Editing a minibinder against a GCN5-related N-acetyltransferase

The surface that this binder covered ran from a helix with exposed valines and alanines, across several strands with accessible backbone, to a loop rich in aspartates. It belonged to our target, a GCN5-related N-acetyltransferase from Pararhodospirillum photometricum.

The target sequence: MWPNPRQPRPNNMALCLHRTERAPAITLVPLEEAEVSARLAGPDDPLVPAVVLHAAHQRALAGVAWYWCAPCLFIALDDGSVLGCASFLDADAPENHSVELGYGILPAFQGRGVATQGVALMLARARLACPQVIVTARTAVSNHASARVLEKNGFRPWGRAHDPDDGDLIVWRTG

The starting minibinder, 68 residues long: MSKLFRAFENEEDFEEYLEDLQEKYFFDPYFIYRFFALVFTSSGGKKLLKRLEKYFKKNFGFDEEDFR

Structure prediction before any mutation:
């Protein structure tokens, strides 16, 4: 039976949970290679875009270790909801100590600190495998929300941040 | 697996798919570009890669240097 929101509950604990403009605690769940293959064989999942799954599959076929290919879900610890996902986008990088990060948050969960936690978890994942890793990201200049998320995680503008074409992209890098 | 490629058999369907994706998932436009570029480059989709580059240049001003 699906919970019905037609009536607010007069309960301090329920009200505290309902007022969570605070970030829900999340964990990172890397998808297994077999799970990606199974999802690609089935109908599209509205929570994980097919192109993300295909990119992971193609990078694995090109010889990238699955650790670096795996799409990683941001999962709410309290109820198991998918809140977003992240991937490492650049296959070249463990030997060169550099990987590129991409992520996305489902619309219902934007502005709630999910991305900030998710990026922190992705940084920890990269550093676990490669302690000296430098993580990069590229964002559209107009994407101020992602800029704040990256800055909170210790990224700084680097490289093409001064693009004279009105900075179609900002290149970000961890220290 | 070619479900994704069938959605892009003509330019109108391609652009509608990209617009819908960007509205539903709120990824940075560059992340969307990168995921598709990885798929099209790996799968030999040079025509689709050219469409992708044209779309993102037109709608987000991405230069060829930004795609490097």

Everything I say here about binding, structures and outcomes alike, comes from computational prediction and was not measured.

At the start, the binder's first and third helices met the target helix around V51, H54 and A55. A binder loop, Y25 through D28, stretched from the target's L47 and P49 across to its A140 and N143. Just after that loop, the binder's Y30 and F31 rested on the target's strands, and its R34 formed a salt bridge with the target's E100. Each variant was made from the best design so far and compared with it, and every edit refers to a binder position.

Variant 1. F27H weakened predicted binding to the target. In the binder's loop, F27 had rested against the target's P49, C85, Y103 and G104. With histidine there, the binder could not be placed reliably, so I have no new contacts to describe. A smaller, more polar ring probably suited this largely nonpolar patch less well. The starting design stayed.

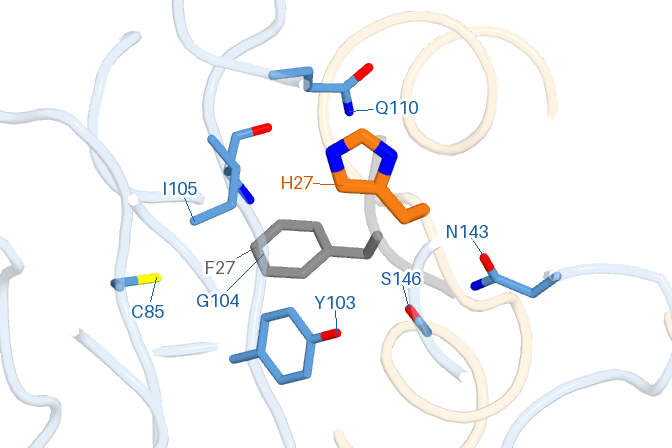
F27H laid onto the earlier design's pose, with the old side chain in gray, the new one in orange, and target residues including C85, Y103 and G104 in blue. Here and below, any dashes link polar atoms that lie close in one sampled model; the discussion ignores those that don't recur across predictions.

Variant 2. With F26T, F36V and F60N, the binder was expected to bind less tightly. F26 in the loop had touched the target's Q110, F36 in the third helix had covered its V51, and F60 in the fourth helix had only grazed its D168. The new arrangement was uncertain. Losing these rings may have cost interface packing or loosened the binder's own fold, but we cannot single out an edit. None was kept.

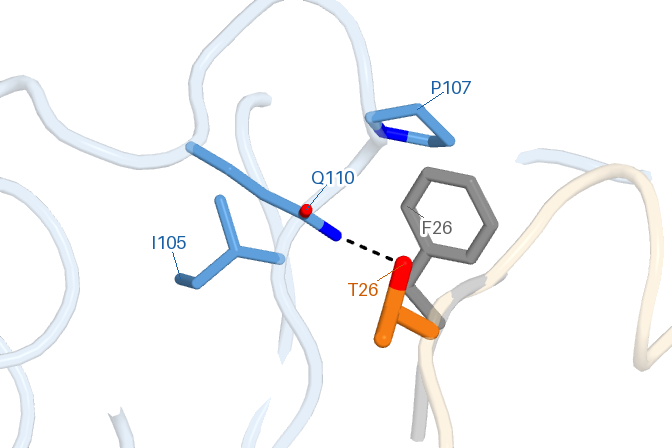
F26T, shown with the target's I105, P107 and Q110.

Variant 3. L4F was flagged for a predicted gain in affinity. From the first helix, leucine had touched the target's V51 and H54, and phenylalanine held on to both while reaching A50 as well. The broader ring seems to have covered this face of the target helix more fully. Elsewhere, the binder's P29 settled against the target's A140, and the binder's Y30 and S43 gained hydrogen bonds to the target's R138 and Q58, respectively. This became the best design so far.

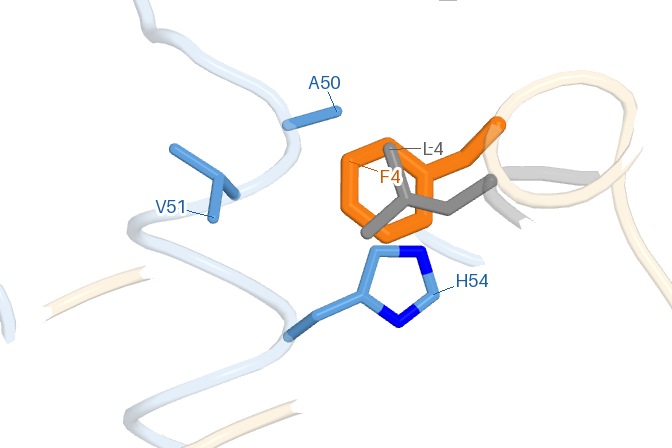
L4F, shown with the target's A50, V51 and H54.

Variant 4. Y17H, Y30H and E65F together greatly weakened computed binding. Y30, early in the third helix, had lain against the target's R138 and L169 and hydrogen-bonded to that arginine. Y17 in the second helix had only brushed the target's A50 and V51, while E65 in the tail had sat near the target's similarly charged D166. No dependable pose emerged. I would suspect the shorter ring at position 30, though that edit was never tried alone. All three were dropped.

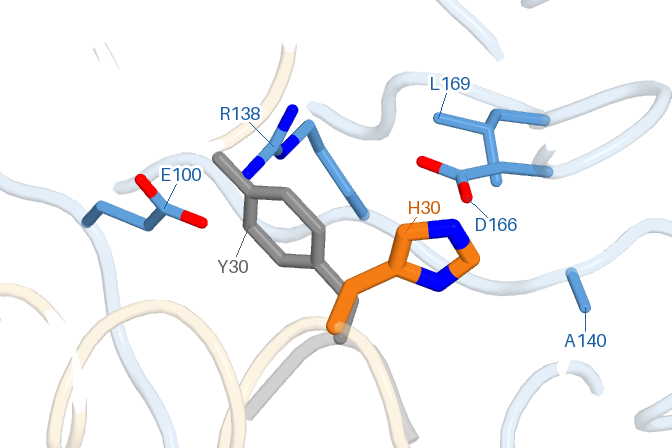
Y30H, with target residues including R138, A140 and L169.

Variant 5. With E23T, F35I and S42Y, the binder was expected to bind more tightly. In the third helix, S42 had touched the target's Q58, and tyrosine extended that contact to A62. F35 had met the target's V51, V52, S87 and L89, whereas the smaller isoleucine met V51 and A55. Position 23, in the second helix, skimmed the target's P107 before and after. The binder also gave up some packing, of D28 on the target's A140 and of F31 on its Y103. A better fit along the target helix may have outweighed those losses, but the credit belongs to the group. All three edits joined L4F in the best design so far.

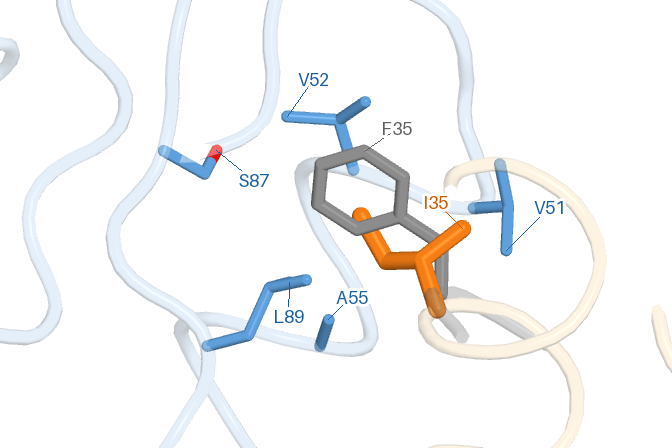
F35I, shown with the target's V51, V52, A55, S87 and L89.

Variant 6. F26L, R34E and D66Y were flagged for a large loss of predicted affinity. F26 had touched the target's Q110 and shared a backbone hydrogen bond with its I105, and D66 in the tail had leaned on its L169. R34 in the third helix had contacted the target's L89 and paired with its E100. The variant's placement was unreliable, but putting a negative charge where that salt bridge had been is a plausible cause, with the other edits possibly contributing. The set was discarded.

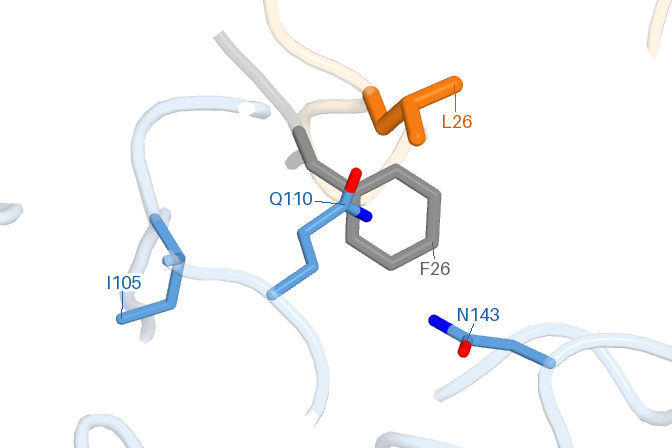
F26L laid onto the earlier design's pose, with the target's I105, Q110 and N143.

Variant 7. F31M left modelled binding essentially unchanged. At this third-helix position, methionine touched the target's L89 and G102 just as phenylalanine had. Apparently a flexible nonpolar chain could stand in for the ring. The best design so far kept F31.

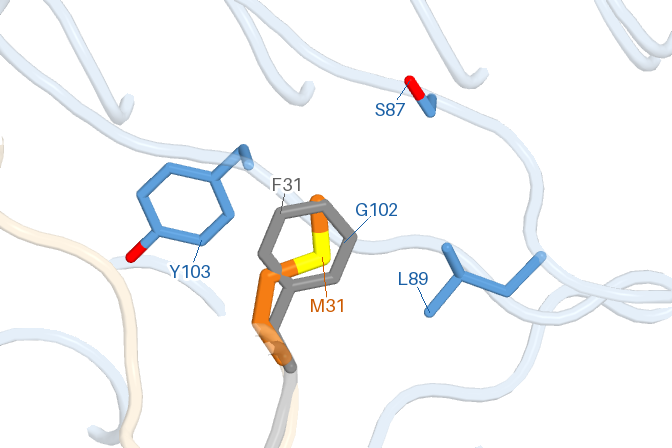
F31M, shown with the target's S87, L89, G102 and Y103.

Variant 8. With F31M, I35K and G61D, the binder was expected to bind far less tightly. F31 had touched the target's L89 and G102, I35 had sat on its V51 and A55, and the loop residue G61 had made a backbone hydrogen bond with its G167. The new contacts could not be trusted. Because F31M alone had been tolerated, suspicion falls on the other edits. Lysine would bring a charge onto a nonpolar patch, and aspartate would restrict the backbone while adding negative charge beside the target's acidic loop. Nothing was carried forward.

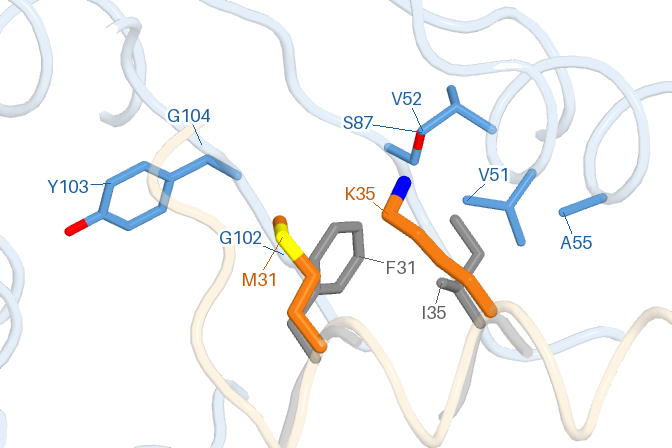
I35K and F31M laid onto the earlier design's pose, with target residues including V51, A55 and G102.

Variant 9. F31E was flagged for a steep drop in predicted affinity. Phenylalanine had lain against the target's L89 and G102, and with glutamate the prediction settled on no clear binding position. The likely difficulty was burying a negative charge, which is costly to remove from water without a suitable partner. Again F31 stayed.

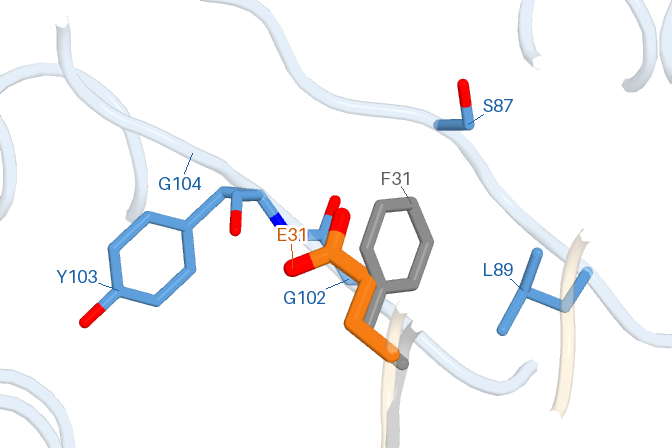
F31E laid onto the earlier design's pose, with target residues including L89, G102 and Y103.

Variant 10. F4L, Y17F and Y30L sharply weakened predicted binding. F4L undid the earlier gain, removing the ring that had covered the target's A50, V51 and H54. Y30L removed both ring and hydroxyl from beside the target's R138 and L169, while Y17F altered a residue on the fringe of its A50 and V51. There was no credible new pose to inspect. The reversal at position 4 probably contributed, and position 30 may have added to the loss. The best design so far stood.

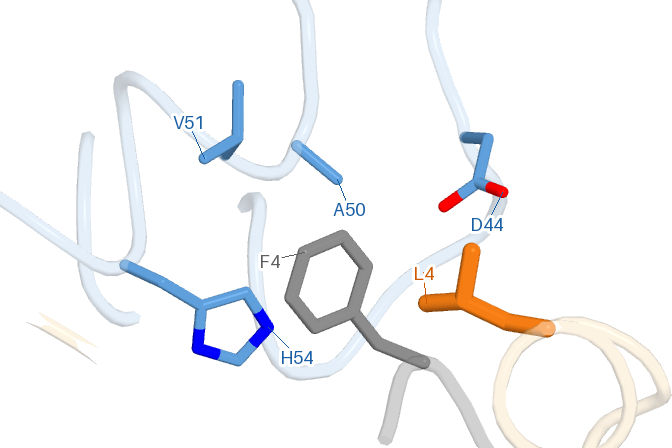
F4L laid onto the earlier design's pose, with the target's D44, A50, V51 and H54.

Variant 11. With Y25F, the binder was expected to bind less tightly. This loop tyrosine had nestled among the target's L47, P49, G84, C85, G104, I105 and L106, hydrogen-bonding to the backbone of L47. Phenylalanine kept most of the packing but lost that bond and the contact with C85. Since the two side chains differ only by a hydroxyl, I infer that this group helped anchor the ring. Y25 was retained.

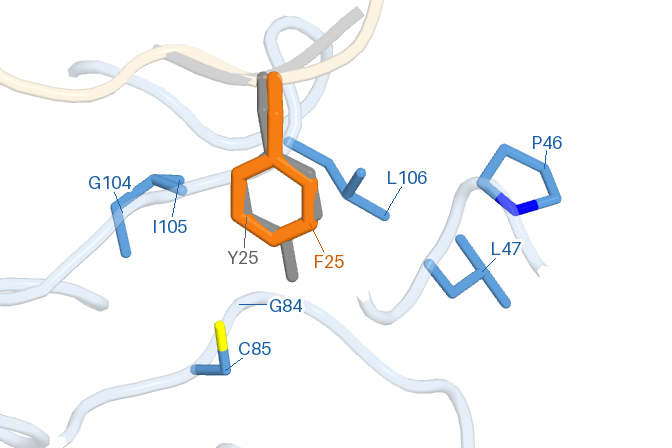
Y25F, with target residues including L47, G84, C85 and L106.

Variant 12. F26V, D28Y and F36L were flagged for a large loss of computed affinity. In the loop, D28 had fitted against the target's T139 and N143, with hydrogen bonds to N143 and the backbone of A140. F26 had engaged the target's I105 and Q110, and F36 its V51. Where this variant would sit remained unclear. A bulky tyrosine could hardly reproduce aspartate's short polar contacts, although either lost phenylalanine might also have mattered. These edits were left behind.

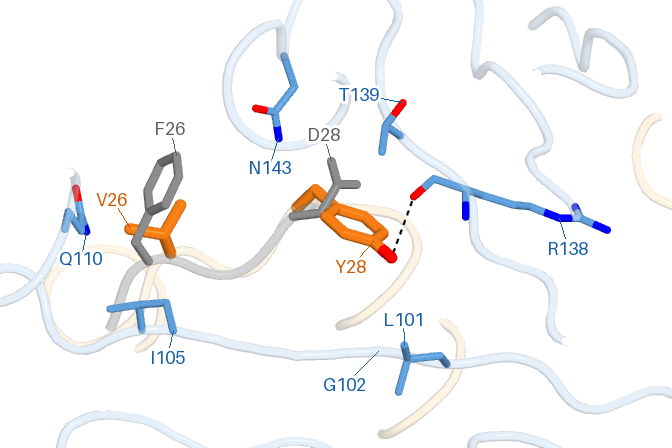
F26V and D28Y, with target residues including I105, Q110, T139 and N143.

Variant 13. F31Q strengthened predicted binding to the target. Phenylalanine had simply rested on the target's L89 and G102. Glutamine kept the G102 contact and formed hydrogen bonds to the target backbone at Y103 and R138. The gain came even though the binder's I35 lost touch with the target's A55, and its D66 with the target's L169. Recall that methionine had been neutral here and glutamate much worse. An uncharged amide can both donate and accept hydrogen bonds, so it probably satisfied the strands' backbone in a way neither of those could. F31Q entered the best design so far.

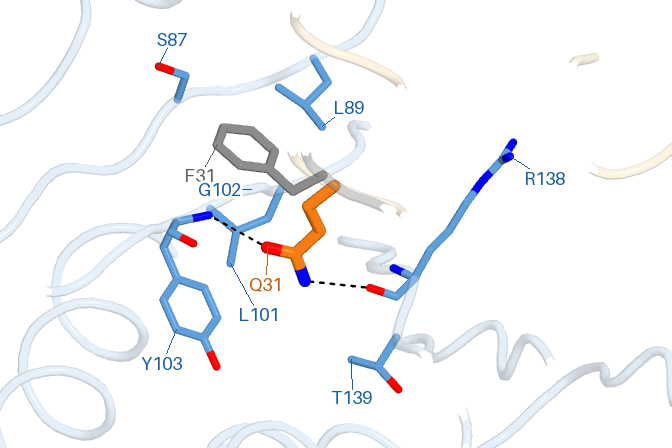
F31Q, with target residues including G102, Y103 and R138.

Variant 14. With Y25F, now alongside Q31, the binder was again expected to bind less tightly. The ring still touched the target's L47, P49, G84 and L106, but the hydrogen bond to L47 disappeared, as did the contacts with C85, G104 and I105. Seeing this in a second background reinforced the case for the hydroxyl, and tyrosine stayed.

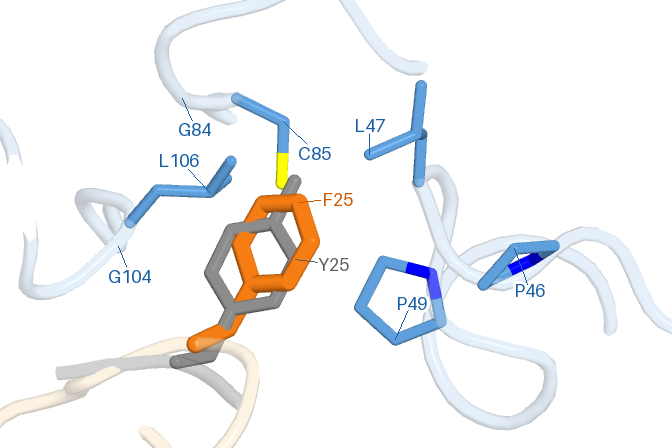
Y25F, with target residues including L47, P49, G84 and L106.

Variant 15. Y25F, I35L and S43M were flagged for a predicted loss of affinity. F25 lacked the backbone hydrogen bond and retained only the target's L47, P49 and L106. Leucine at 35 touched the target's V51, V52 and L89, just as isoleucine did by this stage. Farther along the third helix, methionine replaced serine's hydrogen bond to the target's Q58 with simple packing. The binder's Y30 traded the target's A140 and D168 for packing and a hydrogen bond with R138, and the binder's Q31 picked up the target's L89. Y25F alone could account for the decline, so the effects of the other edits remained unknown. None was adopted.

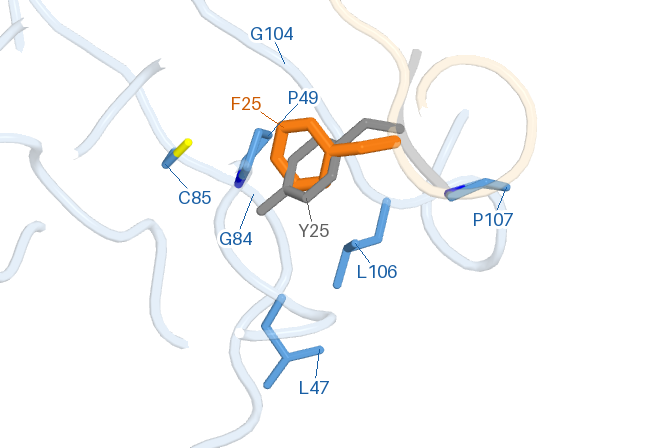
Y25F, with target residues including L47, P49 and L106.

The best design overall was therefore variant 13, carrying L4F, E23T, F31Q, F35I and S42Y. It was predicted to bind far better than the starting design, and its interface was modelled with confidence.

Its sequence: MSKFFRAFENEEDFEEYLEDLQTKYFFDPYQIYRIFALVFTYSGGKKLLKRLEKYFKKNFGFDEEDFR

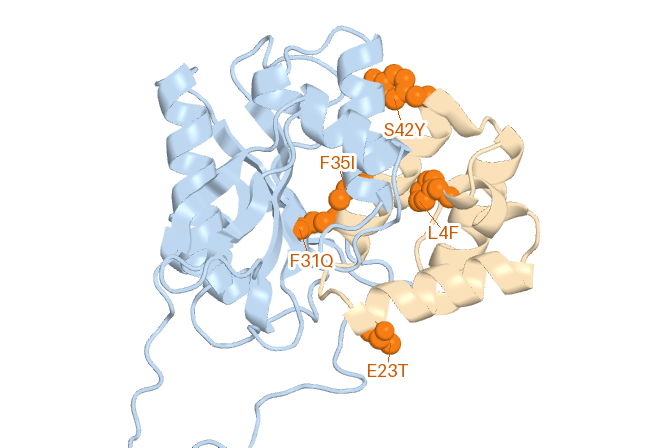
The whole final complex, with the target in pale blue, the binder in pale orange, and the side chains that differ from the start as orange spheres.

So what did this target want from a binder? Along the target helix, the predictions favored nonpolar coverage, most clearly from phenylalanine at binder position 4. Isoleucine at 35 and tyrosine at 42 also lay along that helix, though they were favored only as part of a group.

Across the target's strands and loops, the predictions favored side chains that hydrogen-bonded to backbone: tyrosine at binder position 25, hydroxyl included, and neutral glutamine at 31. Between them, position 27 did better with phenylalanine than with histidine. Less direct evidence, from combined edits, supported keeping aromatic rings at 26, 30 and 36, a short hydrogen-bonding aspartate at 28, and arginine at 34 opposite the target's E100.

The clearest things to avoid, by these predictions, were a negative charge at binder position 31 and the loss of the hydroxyl at 25. More tentatively, they argued against putting a charge on the nonpolar patch around the target's V51, or new acidic residues beside its E100 or its aspartate-rich loop.